Client: The target is thioredoxin from Planctomycetota: MSEENKEVKSMFFSSSHTIEHVTTADFQSRVLQSTKPVLVDFYADWCPPCRMLAPVLQEVAREIDHVEIVKVNVDQEPRLASQYRVSAIPTLILFKDGQPVERITGFLPKQELKQLLAQYE

The starting minibinder is: EPFSEEYYYRLYKAFDELGLREAMREFIRAVNRSGAGGPEAYRREMERFYRRYPEEVRRAEELIRRELQ

The predicted pose of the binder on its target:
């Protein structure tokens, strides 16, 4: 990768401080095949508790590096939502080694989320 | 805007900072009860919450205004 391509590269390989969207097309490589645990936020734009959770996730992403955080819009990715049986939003699913290991439905405070994620350091 | 989701996030943070734990927990429950009901359900839950915790909301809003200056 040349230096001229680093803007494109940083859009796709963001640090833990930026939460990237994941689609059905890249879910396997970005989530299931990740070498780090990945916390997936299943959300929709119309969902008030989802919108309150977004700033919490941004703060956590800034403060911890051992978990990648990504988001999936359930209106844009209905097959992923169905596959993981997401029937209420927001739903957070933590994947480790390609397997879902934690599932949380609804808004939760930052401190609670950080305590949960600390178990996977 | 005082009735946006950003405002409600700031309200939650203000409850936490002020140590208003009951109001904070009940606020989170009210938000989560609005669930998939859309903006009308969310507005109704927030109005009910404001009636139950008017003093806590006043203190939180005061803190928010100071922090935005």

Consultant: All structures and outcomes here are computed predictions, and none reflects a measured affinity.

Client: What does E5L+Y9Q+Y12D+I28V do?

Consultant: It ranks worse, with no reliable pose, so the parent stays. The mutations remove E5's salt bridge to target R51 and the ring of Y9, which rests on target P55 and hydrogen-bonds to E59. Binder Y12 and I28 cover target F107 and P109, a nonpolar patch that probably suits aspartate poorly.

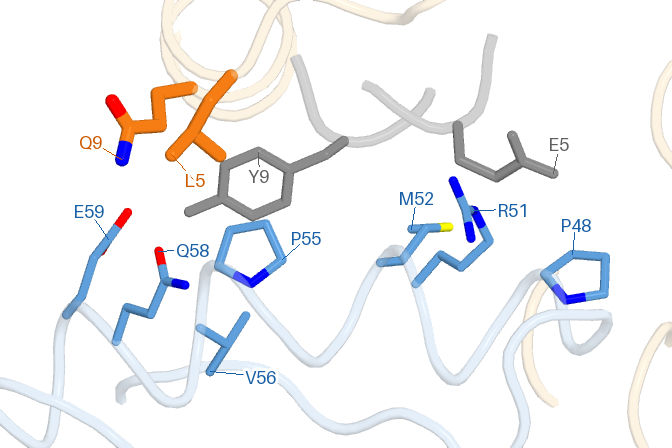
E5L+Y9Q laid onto the parent's pose near target R51, P55 and E59, with old side chains gray, new ones orange and target residues blue. The close-ups each come from a single predicted structure, whose polar contacts are dashed; the text goes by what most predictions agree on, which may be fewer bonds.

Client: And S4P+S34A+E67A?

Consultant: This candidate ranks better and becomes the parent. None of the new residues makes a steady contact, and S34 only grazes target P49 beforehand. Binder F3 gains packing on target P48, while binder K13 nears the like-charged target K110. The contacts leave the gain largely unexplained.

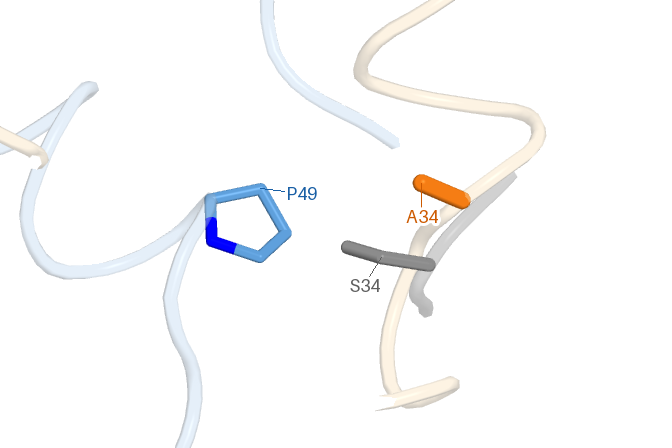
S34A beside target P49.

Client: How does R21E+I64V fare?

Consultant: The modelled interaction gets stronger, and both mutations are kept. Neither position, in helices 2 and 4, holds a target contact before or after, so the reason is unclear.

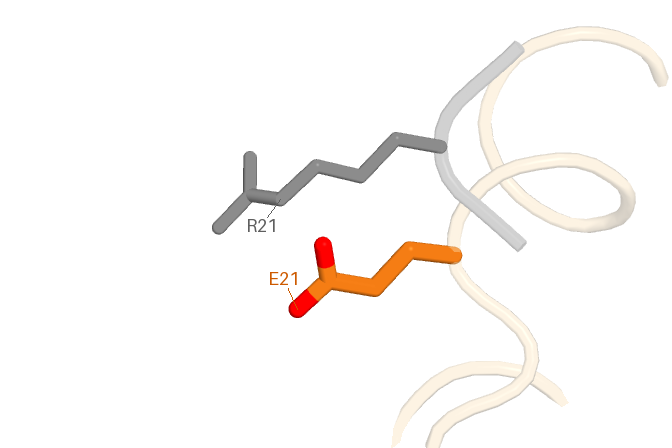
R21E, with no target residue close enough to draw.

Client: What about R10D+D16E+R33L?

Consultant: It ranks far better and is the new parent, though none of the three touches the target steadily. Elsewhere, binder R25 gains a salt bridge to target E112, V31 reaches target P48, and E5 moves from target R51 to P48. Binder Y12 and K13 lose polar links to target K110 and E59, respectively. Any benefit seems indirect.

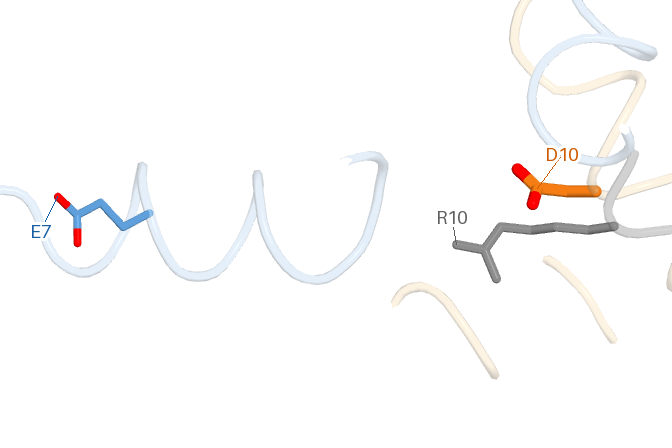
R10D near target E7.

Client: And Y12F+I28Y+V31L?

Consultant: By the model, it is far less likely to bind, and no dependable pose emerges. In the parent, which stays, these three residues cover target P48, P49, M52, F107 and P109. The replacements remain largely hydrophobic, so shape may matter: two add bulk, and one removes a hydroxyl.

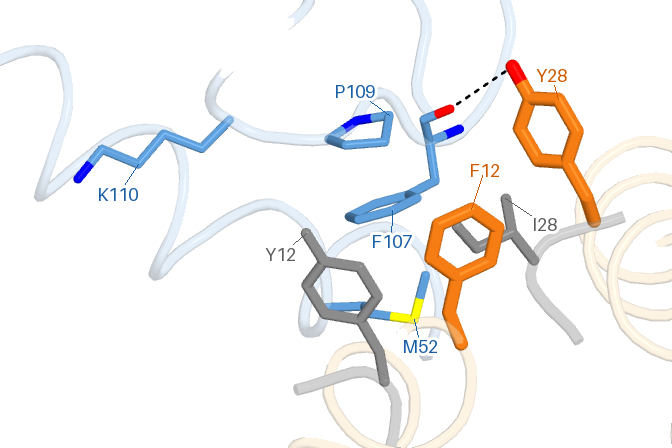
Y12F+I28Y near target M52, F107, P109 and K110.

Client: What happens with R25A+E26A+V31F+Y42F?

Consultant: It ranks far worse and is dropped. Binder F31 keeps valine's partners, target P48, P49 and M52, and F42 settles on P48. But the pose shifts, binder Y8 and Y12 leave target M52, and A25 cannot pair with target E112. The larger ring at 31 may displace its neighbors.

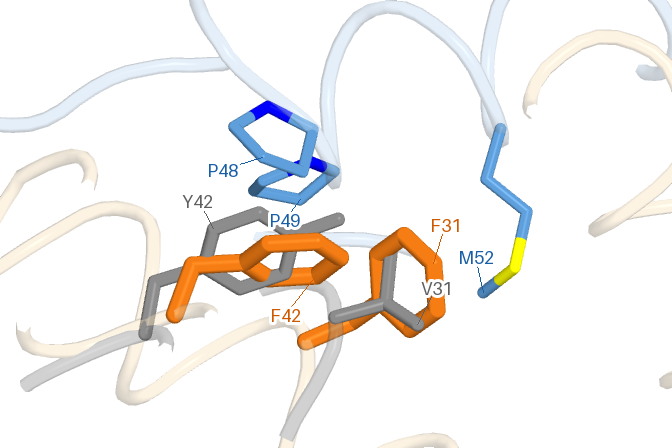
V31F+Y42F by target P48, P49 and M52, with the parent laid onto the new pose.

Client: How about G35W+A36G?

Consultant: The pair is computed to be highly unfavorable, so the parent stands. Binder G35, in helix 2, makes a backbone-to-backbone hydrogen bond with target I89. Tryptophan also bonds to that backbone and packs against target W46 through P49, but the pose moves and binder V31 loses both target prolines. Extra contacts apparently don't compensate for the altered fit.

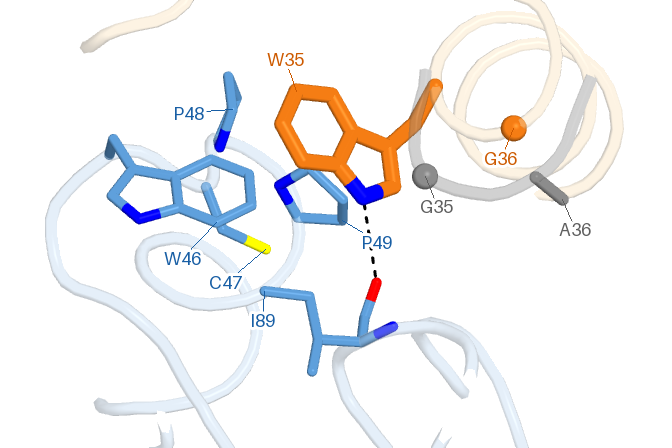
G35W+A36G by target W46, C47, P48, P49 and I89, with the parent laid onto the new pose.

Client: And F3V+Y7Q+F15L+G38L?

Consultant: This one ranks better, and all four carry forward. These loop and helix 1 positions have no steady target contacts in either form. Binder Y8 newly packs on target P48, which may help, but no single mutation can be credited.

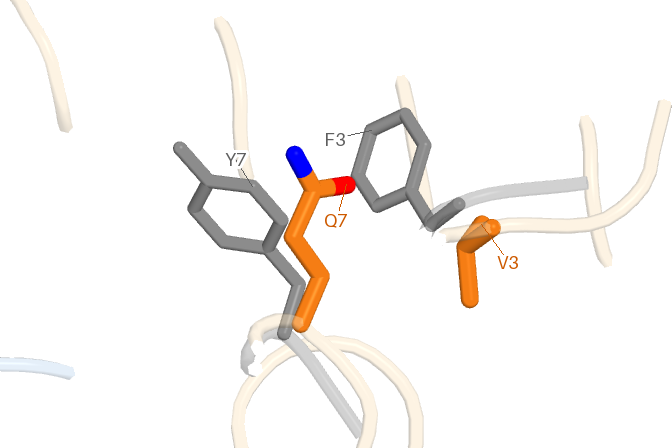
F3V+Y7Q, with the parent laid onto the new pose and no target residue near enough to draw.

Client: What does M24N+L63F do?

Consultant: The ranking is essentially unchanged, and the parent stays. In helix 4, F63 adds target F12 to leucine's contact with target V8, while N24 gives up a faint touch on target P109. Binder R25, I28 and V31 lose target E112, P109 and M52, respectively, so gains and losses may cancel.

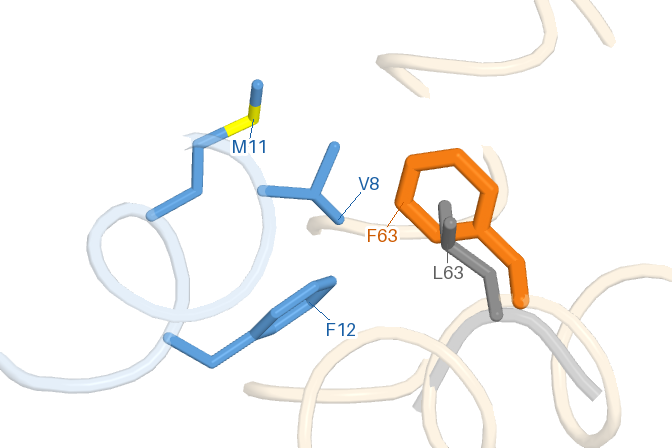
L63F beside target V8, M11 and F12.

Client: And F27D+N32S?

Consultant: The modelled interaction gets much weaker, with no trustworthy pose, and the candidate is discarded. Binder F27 packs on target M52, a greasy partner ill suited to aspartate. Binder N32 lies against target G106 and F107 and hydrogen-bonds to the F107 backbone, which serine may be too short to reach.

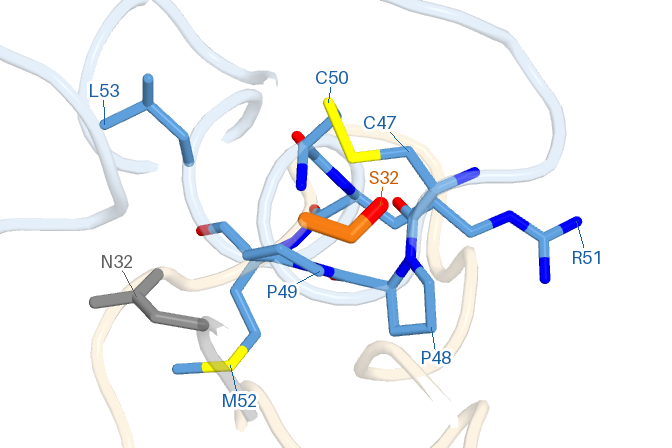
N32S laid onto the parent's pose, with target C47 through L53.

Client: What about E17I+G35Y+Y42F+Q69S?

Consultant: It ranks far below the parent and is dropped. Binder I17 adds target F12 to its M11 contact, and S69 bonds to target K9. However, Y35 trades glycine's bond with target I89 for packing on P48 and P49, while binder Y8 and V31 lose P48 and F27 loses M52. Again, a ring at 35 may crowd the site.

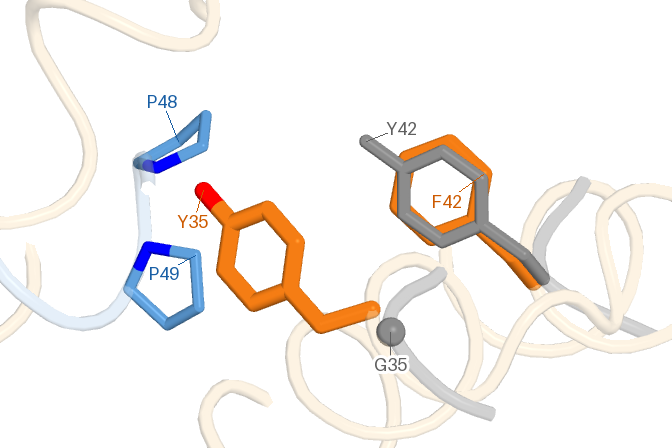
G35Y+Y42F near target P48 and P49, with the parent laid onto the new pose.

Client: How does E5A+G35P+A67P fare?

Consultant: It is much less likely to bind, by the model, so the parent remains. Binder A5 keeps glutamate's contact with target P48, but the pose shifts, P35 loses the bond to target I89, and P67 loses alanine's packing on target V8, K9 and F12. Proline lacks a backbone NH and may distort both helices.

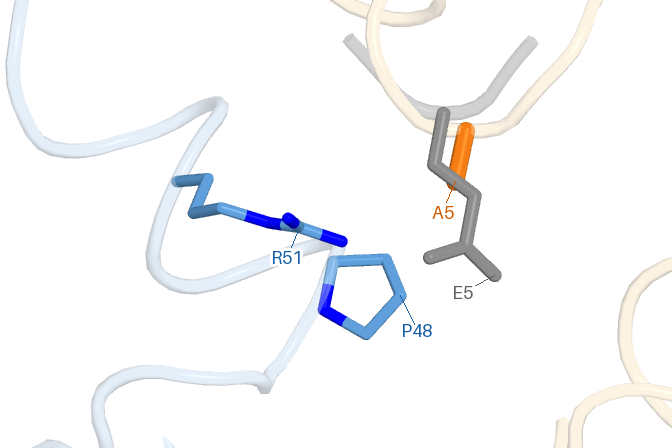
E5A near target P48 and R51.

Client: And D10W+N32L+A67W+Q69R?

Consultant: The set is computed to be strongly unfavorable and is not kept. Binder W10 adds target V8 to its F12 contact, but W67 abandons alanine's partners and merely brushes target N5. Binder L32 still packs on target G106 and F107, yet its side chain cannot hydrogen-bond. Together with N32S, this suggests the amide matters.

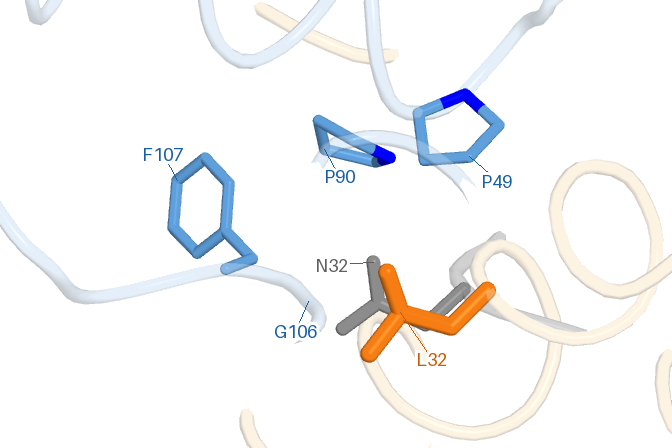
N32L among target P49, P90, G106 and F107.

Client: What about V31M+R66Y+A67W?

Consultant: It ranks worse, leaving the parent in place. Binder M31 retains valine's three partners, but Y66 and W67 make no steady contact. Binder Y8 also leaves target P48, and N32 stops packing on target F107. Extra bulk at 31 or 67 could be responsible.

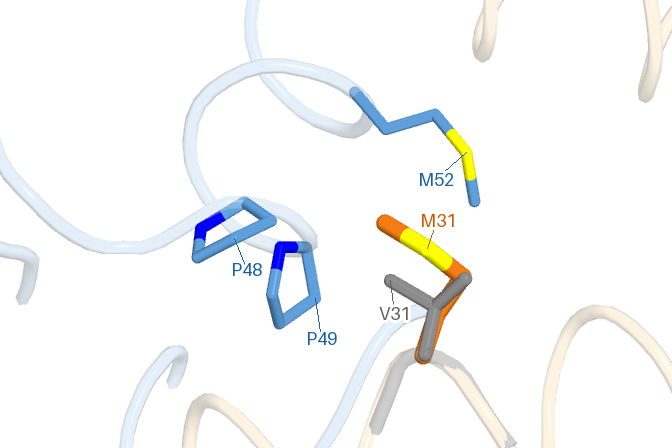
V31M against target P48, P49 and M52.

Client: And E17Y+A67S?

Consultant: The modelled interaction stays about level, so the parent is retained. Binder Y17 keeps target M11 and adds a hydrogen bond to target E7, without evident benefit. Serine at 67 preserves alanine's packing on target V8, K9 and F12, consistent with that spot suiting small residues.

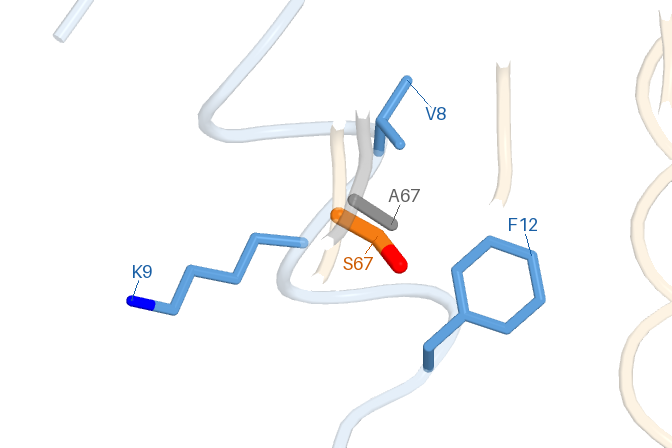
A67S beside target V8, K9 and F12.

Client: What does R25I+F27T+R66G+Q69N do?

Consultant: It ranks far worse and is set aside. Binder I25 loses the salt bridge to target E112, T27 no longer reaches target M52, and N32 loses its packing on target F107. As with F27D, removing the ring plausibly costs hydrophobic contact, though neither candidate isolates it.

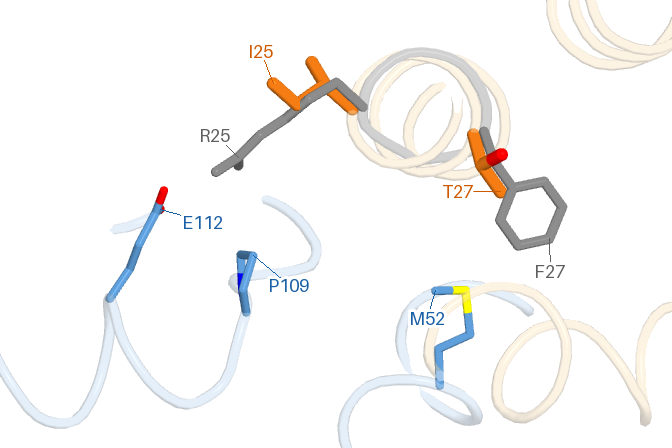
R25I+F27T near target M52, P109 and E112.

Client: Which design is best overall, and what does this target want?

Consultant: The best combines S4P+S34A+E67A, R21E+I64V, R10D+D16E+R33L and F3V+Y7Q+F15L+G38L. It ranks far above the start, with a confidently predicted interface: EPVPEEQYYDLYKALEELGLEEAMREFIRAVNLAGAGLPEAYRREMERFYRRYPEEVRRAEELVRRALQ

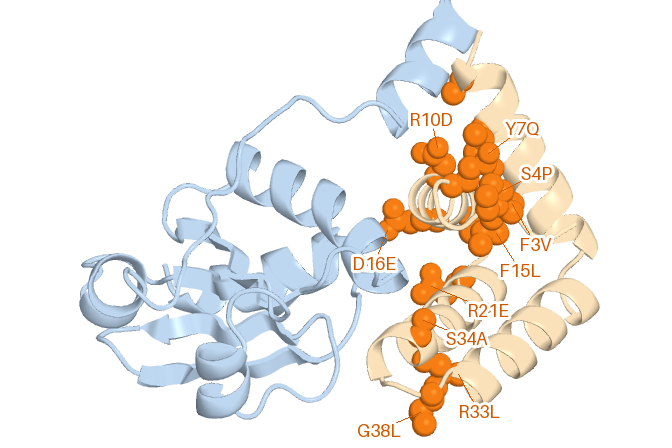
The final complex, with the target pale blue, the binder pale orange and side chains that differ from the start as orange spheres.

The predictions favor preserving the original core, since every accepted mutation replaces a residue with little or no target contact. That core uses aromatic binder Y8, Y9, Y12 and F27 around target M52, I28 on target F107 and P109, and compact V31 on target P48, P49 and M52. Binder N32 and G35 supply hydrogen bonds to the backbone of target F107 and I89.

At the edges, the favored design pairs binder Y9 with target E59 and R25 with E112, although one candidate loses that salt bridge without ranking lower. Alanine or serine suits binder position 67, against target V8, K9 and F12.

The predictions disfavor enlarging binder positions 31 and 35, putting tryptophan or proline at 67, placing aspartate on the nonpolar patches, and giving up the ring at 27 or the amide at 32. Because the mutations come in groups, each of these preferences is an inference.